Biochemist: The target is a group-specific protein from Bacillus, or possibly one domain of it: MRSKEFVERLVYRGIECNVHKITSNEMNRKGFLTVTDAPVDVSLNHGFYVNTGAIKSCIDLYFKRKELELNQ

The starting design is an 84-residue minibinder: SALLAFERLLAEDPELRGFVEEVADMEPEDINSPEKTSELIRSLARVSPRLLEAIRAEVSDGDFEDWANAYLNEGVAIIRRERQ

Predicted complex (target, then binder):
């Protein structure tokens, strides 16, 4: 059994997304984060994240990927 | 850079690619906790120690797990785009 709770709207480096916490077992209070409503090319939506820092690292990785694409 | 190494390894290393494809196929009920996500990150280190070494060379120790999580999600995203 799972629950999905909105946690926050995150804005980081101009990327906006909605962060949710997914919990699957009432005896286990820890859950993971997922994301909705991010721009599709950032590839955040429906991912599995240990914390908000991991979401920010994904955004940083998106920008690193864009830098590399400019060098092709 | 670690990103270039990752993309090359994902294209050329069947063990890394197979692992990332397996994660991309997981049902939401298979990934149900930070502990499970951390277990997947440790499995990534096992299947691609070179990727994890490259990540460690680029990021501070405190950020390592966050960046390993990010690379796993990037790999899953790449696989999903290829399947469209």
């Amino acid at each position: 059994m799972r629950s999905k709770e909105f946690v926050e709207r995150l804005v980081y480096r101009g990327i906006e997304c909605n962060v949710h916490k997914i919990t699957s077992n009432e005896m286990n209070r820890k859950g993971f984060l997922t994301v909705t409503d991010a721009p599709v090319d950032v590839s955040l939506n429906h991912g599995f994240y240990v914390n908000t820092g991991a979401i920010k690292s994904c955004i940083d990785l998106y920008f690193k990927r864009k830098e590399l694409e400019l060098n092709q | 850079s670690a990103l270039l190494a990752f993309e090359r390894l994902l294209a050329e290393d069947p063990e890394l690619r197979g692992f990332v494809e397996e994660v991309a196929d997981m049902e939401p009920e298979d990934i149900n906790s930070p502990e499970k996500t951390s277990e997947l990150i440790r499995s990534l280190a096992r299947v691609s120690p070179r990727l994890l070494e490259a990540i460690r060379a680029e990021v501070s120790d405190g950020d390592f797990e966050d960046w390993a999580n990010a690379y796993l999600n990037e790999g899953v995203a790449i696989i999903r785009r290829e399947r469209q």

Where do they meet?

Structural biologist: Every structure and outcome here is predicted; none is measured. The binder's fifth helix lies against a target helix bearing Ala54, Ser57, Leu61 and Arg65, and hydrogen-bonds to the target loop from Phe48 to Asn51. The binder's first helix reaches target Leu68, and its third meets target Lys30 and Val50.

Biochemist: Binder Ser33, in a loop, grazes target Phe32. Could Ser33Ala cost the binder some of its grip?

Structural biologist: No, the predicted grip stays as before. Alanine makes no lasting target contact, and the hydroxyl seems dispensable. The starting design remains the running best.

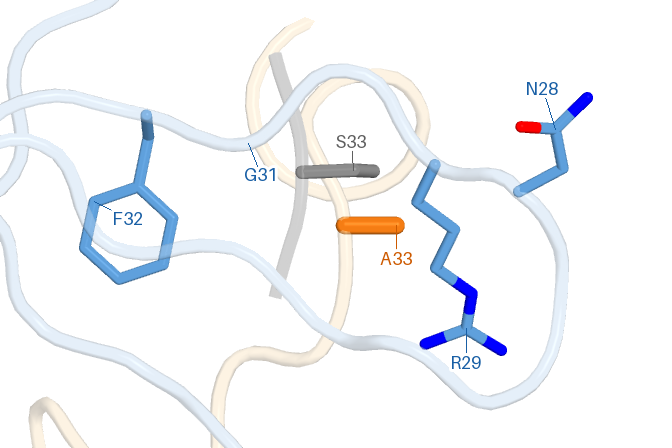
Ser33Ala, with the old side chain gray, the new one orange, and target Asn28, Arg29, Gly31 and Phe32 blue. Throughout, dashed lines are the polar contacts of just the one model drawn; only those that persist from model to model count as bonds in the text.

Biochemist: Binder Ala45, in the third helix, has no stable contact with the target. Is binding weaker or stronger with Ala45Glu?

Structural biologist: Stronger, by prediction, so the mutation is carried forward. Glutamate doesn't engage the target either, which leaves the gain unexplained by contacts.

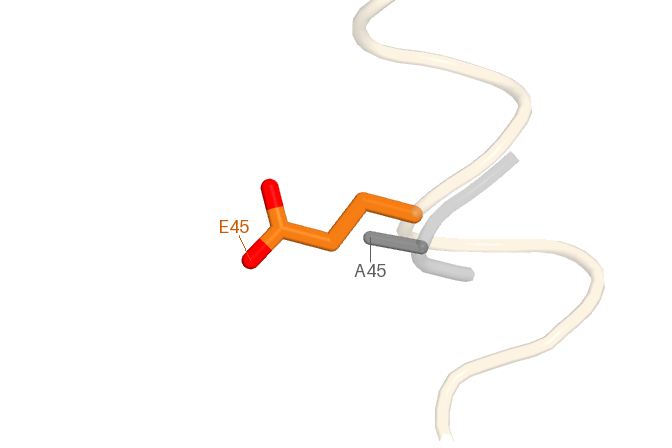
Ala45Glu, with no target residue close enough to draw.

Biochemist: In the same helix, binder Pro34 rests on target Lys30 and Gly31. Would you expect Pro34Tyr to destabilise the complex?

Structural biologist: No, the complex is predicted to be greatly stabilised, and this becomes the running best. Tyrosine lies against target Lys30 and Val50, and its backbone hydrogen-bonds to that lysine's backbone. Binder Ile41 also reaches target Val50. The large ring probably helps bury this nonpolar patch.

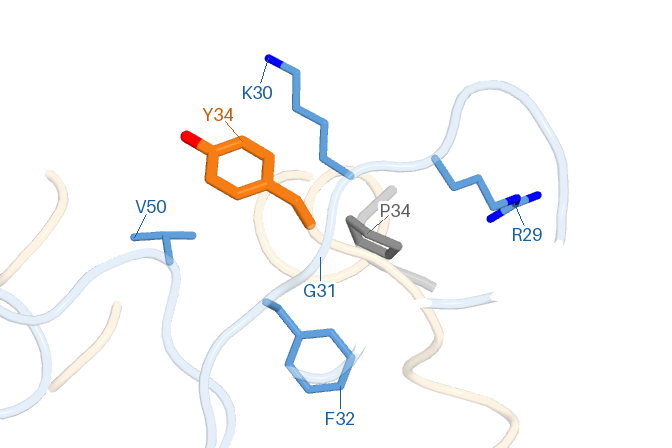
Pro34Tyr near target Lys30, Gly31, Phe32 and Val50.

Biochemist: In the binder's loop, Glu29 brushes target Arg2, and Ile31 sits against target Phe32 and Phe48. In its fifth helix, Ala70 touches target Ser57 and Cys58, and Glu74 forms a salt bridge with target Arg65. Is combining Glu29Thr, Ile31Lys, Ala70Gly and Glu74Asp an improvement or a regression?

Structural biologist: A large predicted regression, so it is dropped. The binder sits differently, with its Thr29 on target Val7 and the other three positions disengaged. Lost hydrophobic packing, a more flexible helix and a shorter acidic side chain could all contribute.

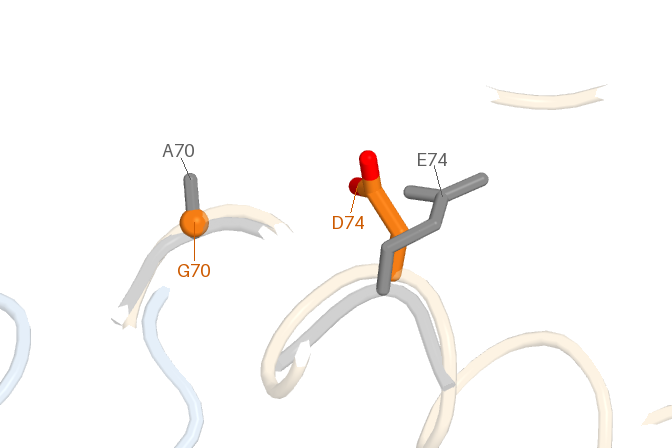
Ala70Gly and Glu74Asp, with the old binder overlaid on the new pose and no target residue near enough to draw.

Biochemist: Binder Asp66, in the fifth helix, hydrogen-bonds to target Asn51 and touches target Gly53 and Ala54. Is Asp66Asn enhancing, neutral or detrimental for affinity?

Structural biologist: Neutral in the prediction, and not adopted. The similarly sized asparagine keeps those contacts, suggesting that the charge is unnecessary.

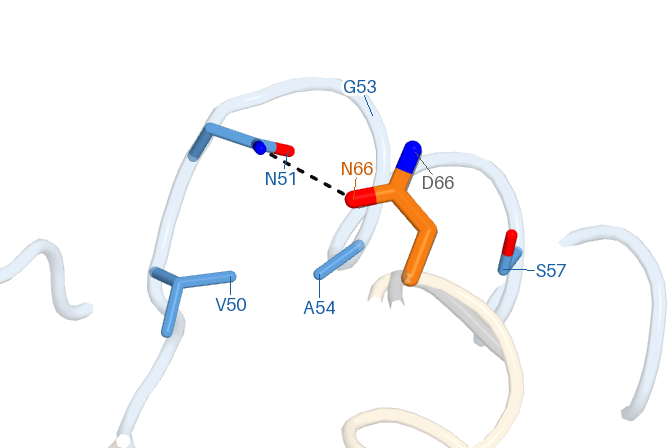
Asp66Asn beside target Asn51, Gly53 and Ala54.

Biochemist: In the running best, binder Ser33 now leans on target Arg29. Could Ser33Ala loosen the grip in this setting?

Structural biologist: No, the modelled grip is about the same, and serine stays. Alanine meets target Phe32 and Phe48. Among other shifts, binder Tyr34 trades its hydrogen bond to target Lys30 for one to the backbone of target Val50, so gains may offset losses.

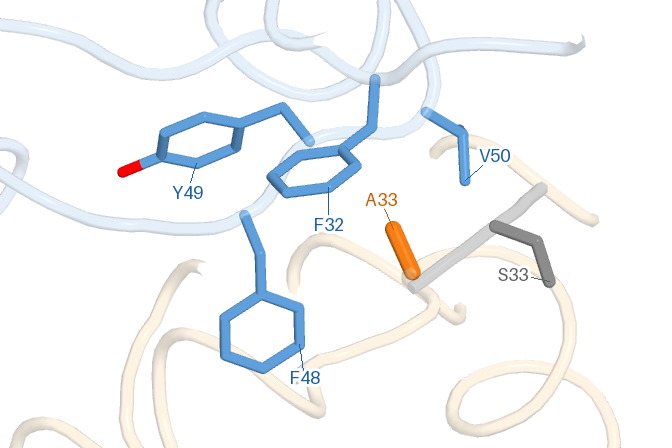
Ser33Ala near target Phe32, Phe48, Tyr49 and Val50, with the old binder overlaid on the new pose.

Biochemist: Binder Thr37, in the third helix, touches target Phe48 and Val50. In the fifth, binder Glu65 touches target Val50, binder Asp66 bonds to target Asn51, and binder Leu72 meets target Phe48. Weaker or stronger with Thr37Ile, Glu65Pro, Asp66Gly and Leu72Val?

Structural biologist: Predicted binding is much weaker, and the mutant is discarded. All four positions keep glancing contacts at most, and binder Trp67 loses its hydrogen bond to target Ser57. Adjacent proline and glycine may unsettle the helix, though no single mutation can be blamed.

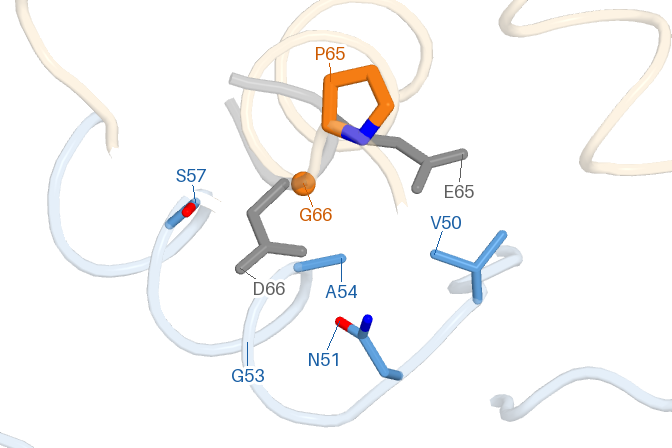
Asp66Gly and Glu65Pro near target Val50, Asn51, Ala54 and Ser57.

Biochemist: Binder Lys36, in the third helix, makes no persistent target contact. Would you expect Lys36Leu to destabilise the complex?

Structural biologist: No, computed stability stays about the same, so lysine remains. Leucine also finds no partner, and the contact shifts elsewhere appear to balance out.

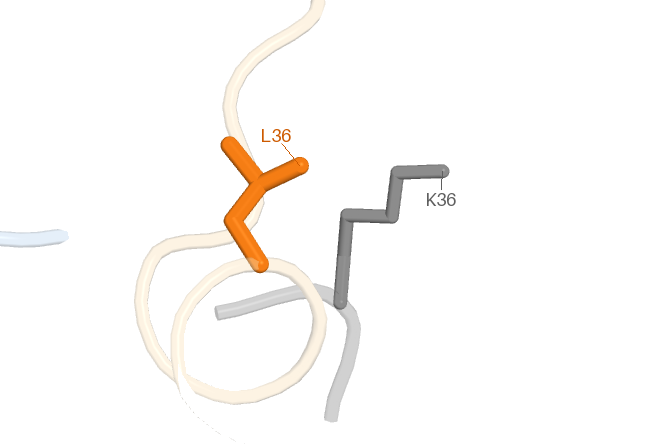
Lys36Leu, with the old binder overlaid on the new pose and no target residue within drawing range.

Biochemist: Binder Pro14, in the second helix, also lacks a steady target partner. Is Pro14Arg an improvement or a regression?

Structural biologist: Neither; predicted binding is on par, and proline stays. Arginine doesn't engage the target, presumably because this position lies outside the interface.

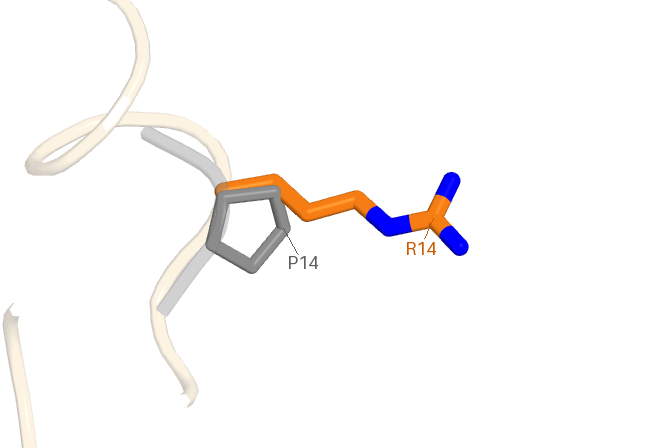
Pro14Arg, with no target residue close enough to show.

Biochemist: Binder Asn73, in the fifth helix, hydrogen-bonds to the backbone of target Phe48 and touches target Tyr49. How would you classify Asn73Trp?

Structural biologist: Detrimental to predicted affinity, so it isn't kept. Tryptophan preserves the bond and lies against target Gly47, Phe48 and Tyr49. However, binder Val23 leaves target Phe48, and hydrogen bonds to target Arg2 rearrange. Accommodating the bulky ring may disturb the surrounding fit.

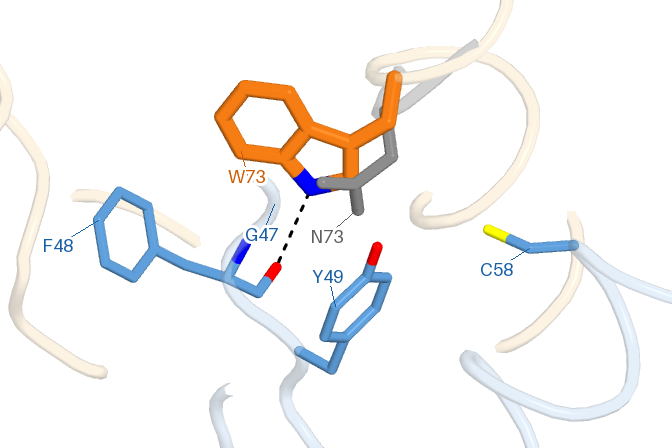
Asn73Trp beside target Gly47, Phe48, Tyr49 and Cys58.

Biochemist: The binder's loop residue Ile31 nestles against target Phe32 and Phe48. Could Ile31Met cost it some grip?

Structural biologist: No, the predicted grip holds level, and isoleucine stays. Methionine touches both rings and adds a backbone hydrogen bond to target Arg2. Either hydrophobic side chain seems to suit this aromatic patch.

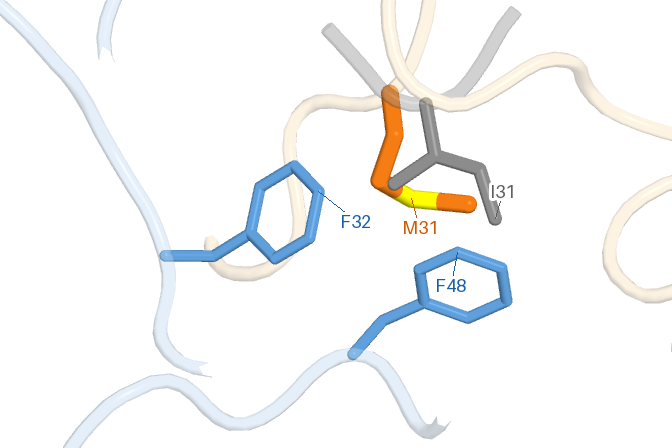
Ile31Met beside target Phe32 and Phe48.

Biochemist: The backbone of binder Pro28, in the loop, bonds to target Arg2, and binder Tyr34 covers target Lys30 and Val50. In the fifth helix, binder Trp67 hydrogen-bonds to target Ser57, and binder Asn69 to the backbone of target Phe48 and Val50. Weaker or stronger with Pro28Trp, Tyr34Gln, Trp67Tyr and Asn69Ile?

Structural biologist: Far weaker, as modelled, so none is retained. Binder Trp28 gains packing and binder Tyr67 bonds to target Asp60, but binder Gln34 only skims the target. Binder Ile69 touches target Phe48 without either hydrogen bond. The losses at positions 34 and 69 are plausible causes, though neither is isolated here.

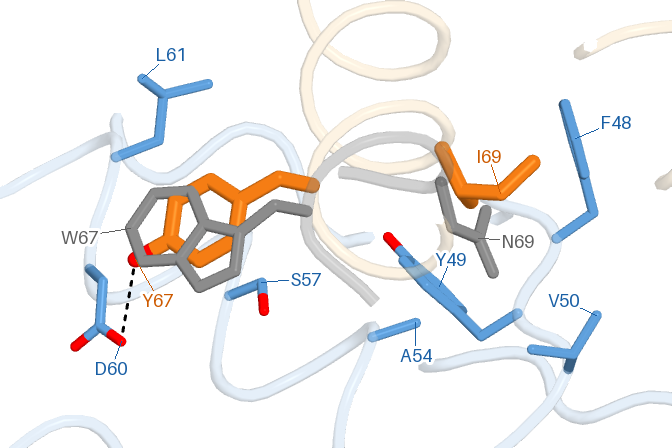
Trp67Tyr and Asn69Ile near target Phe48, Val50, Ser57 and Asp60.

Biochemist: Besides bonding to target Ser57, binder Trp67 spreads over target Asp60, Leu61 and Lys64. Would you expect Trp67Arg to destabilise the complex?

Structural biologist: No, stability is expected to stay about the same, and tryptophan remains. Arginine still bonds to target Ser57 and touches target Leu61. A long side chain with a hydrogen-bond donor may be enough.

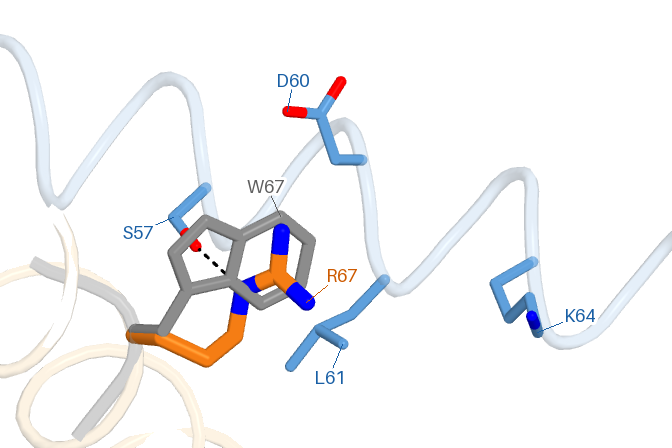
Trp67Arg beside target Ser57, Asp60, Leu61 and Lys64.

Biochemist: Binder Tyr34 lies on target Lys30 and Val50, with a backbone bond to the lysine. Is Tyr34Val an improvement or a regression?

Structural biologist: A regression in predicted binding, so tyrosine stays. Valine keeps the backbone bond but rests on target Phe32 instead, and binder Ile41 loses target Val50. That suggests tyrosine's advantage lies mainly in side-chain packing.

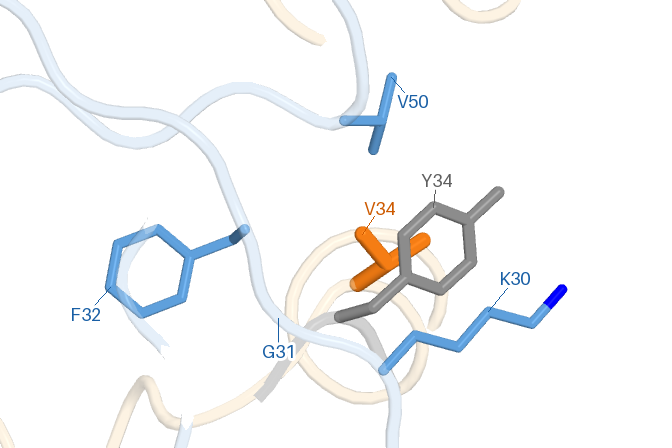
Tyr34Val near target Lys30, Gly31, Phe32 and Val50.

Biochemist: Binder Asn32, in the loop, grazes target Ser24 and Phe32, and binder Ile41, in the third helix, touches target Val50. Binder Asp66 and Glu74 pair with target Asn51 and Arg65, respectively. How would you classify Asn32Ser, Ile41Leu, Asp66Tyr and Glu74Leu together?

Structural biologist: Strongly detrimental to computed affinity, and discarded. Binder Tyr66 keeps the bond to target Asn51, but binder Ser32 and Leu41 disengage, and binder Leu74 cannot form the salt bridge. Several losses may add up, and their shares can't be separated.

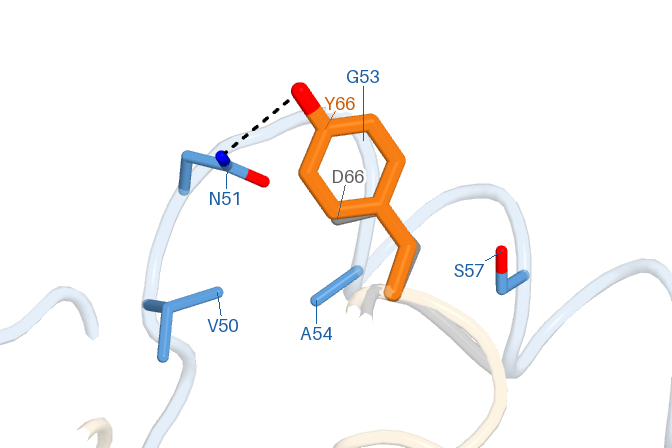
Asp66Tyr beside target Asn51, Gly53 and Ala54.

Biochemist: Ser1, at the binder's amino terminus, brushes target Leu68. Could Ser1Ile cost some grip?

Structural biologist: Yes, the predicted grip loosens, so serine stays. Isoleucine has no lasting target contact, and binder Leu3 loses target Lys64 and Leu68. Ile31Met shed those same contacts without penalty, so the cause is unclear.

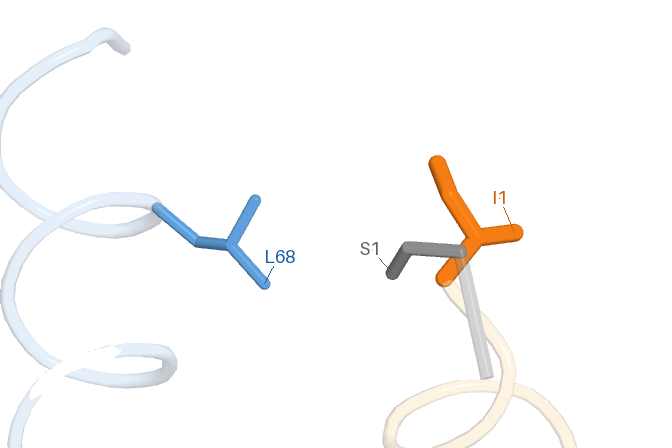
Ser1Ile near target Leu68.

Biochemist: In the binder's loop, Asp30 has no steady target partner, and Asn32 skims target Ser24 and Phe32. Binder Asp66 and Glu74 still pair with target Asn51 and Arg65. Weaker or stronger with Asp30Glu, Asn32Asp, Asp66Asn and Glu74Tyr?

Structural biologist: Stronger in the prediction, and all four are carried forward. Binder Glu30 remains unengaged, binder Asp32 grazes target Arg2 as well, and binder Asn66 preserves the old contacts. Binder Tyr74 exchanges the salt bridge for packing against target Leu61. Covering that leucine may help, but only Asp66Asn was tried alone, and it was neutral.

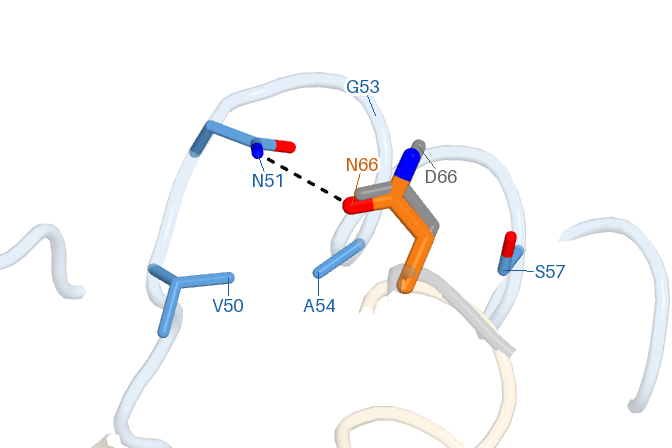
Asp66Asn near target Val50, Asn51, Gly53 and Ala54.

Biochemist: Binder Leu72, in the fifth helix, rests on target Phe48. Would you expect Leu72Ile to destabilise the complex?

Structural biologist: No, predicted stability is about the same, and leucine stays. Isoleucine meets the same ring, probably offering a similar hydrophobic surface.

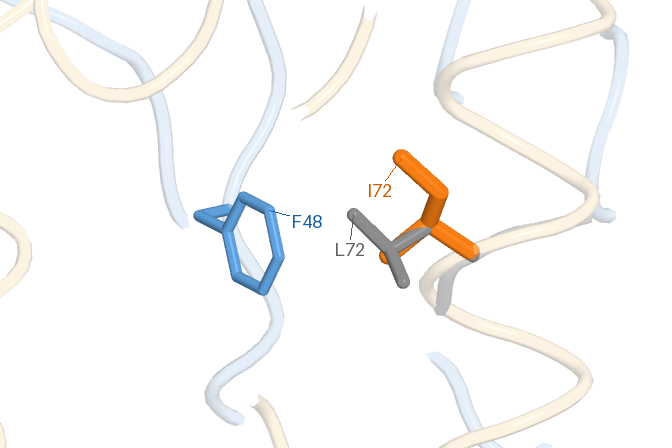
Leu72Ile beside target Phe48.

Biochemist: Which design comes out best overall?

Structural biologist: The one carrying Asp30Glu, Asn32Asp, Pro34Tyr, Ala45Glu, Asp66Asn and Glu74Tyr, predicted to bind far better than the start: SALLAFERLLAEDPELRGFVEEVADMEPEEIDSYEKTSELIRSLERVSPRLLEAIRAEVSDGDFENWANAYLNYGVAIIRRERQ

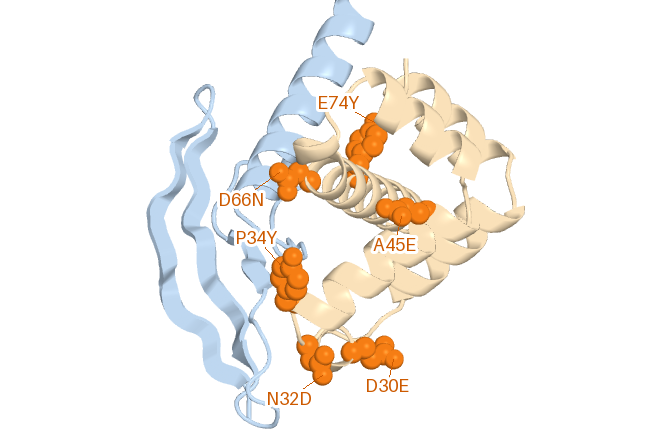
The final complex, with the target pale blue, the binder pale orange and side chains that differ from the start as orange spheres.

Biochemist: What does this target want from a binder?

Structural biologist: The predictions favor nonpolar cover for target Phe32, Phe48 and Val50. The clearest preference is tyrosine at binder position 34, over proline or valine. Binder position 31 accepts isoleucine or methionine, and 72 accepts leucine or isoleucine.

They also favor a binder helix that hydrogen-bonds to the target's loop while lying along its helix. In the best design, binder Asn66, Asn69 and Asn73 supply those bonds, with aspartate equally suitable at 66, and the small binder Ala70 fits against target Ser57 and Cys58. Binder position 67 takes tryptophan or arginine to reach target Ser57 and Leu61. Binder Tyr74 is supported only as part of a group, while binder Glu45 helps without an evident contact.

On the binder, the predictions argue against tryptophan at 73 and isoleucine at 1. Less certainly, since these came in combinations, they disfavor proline or glycine in the fifth helix, lysine at 31, and a side chain at 69 that cannot hydrogen-bond.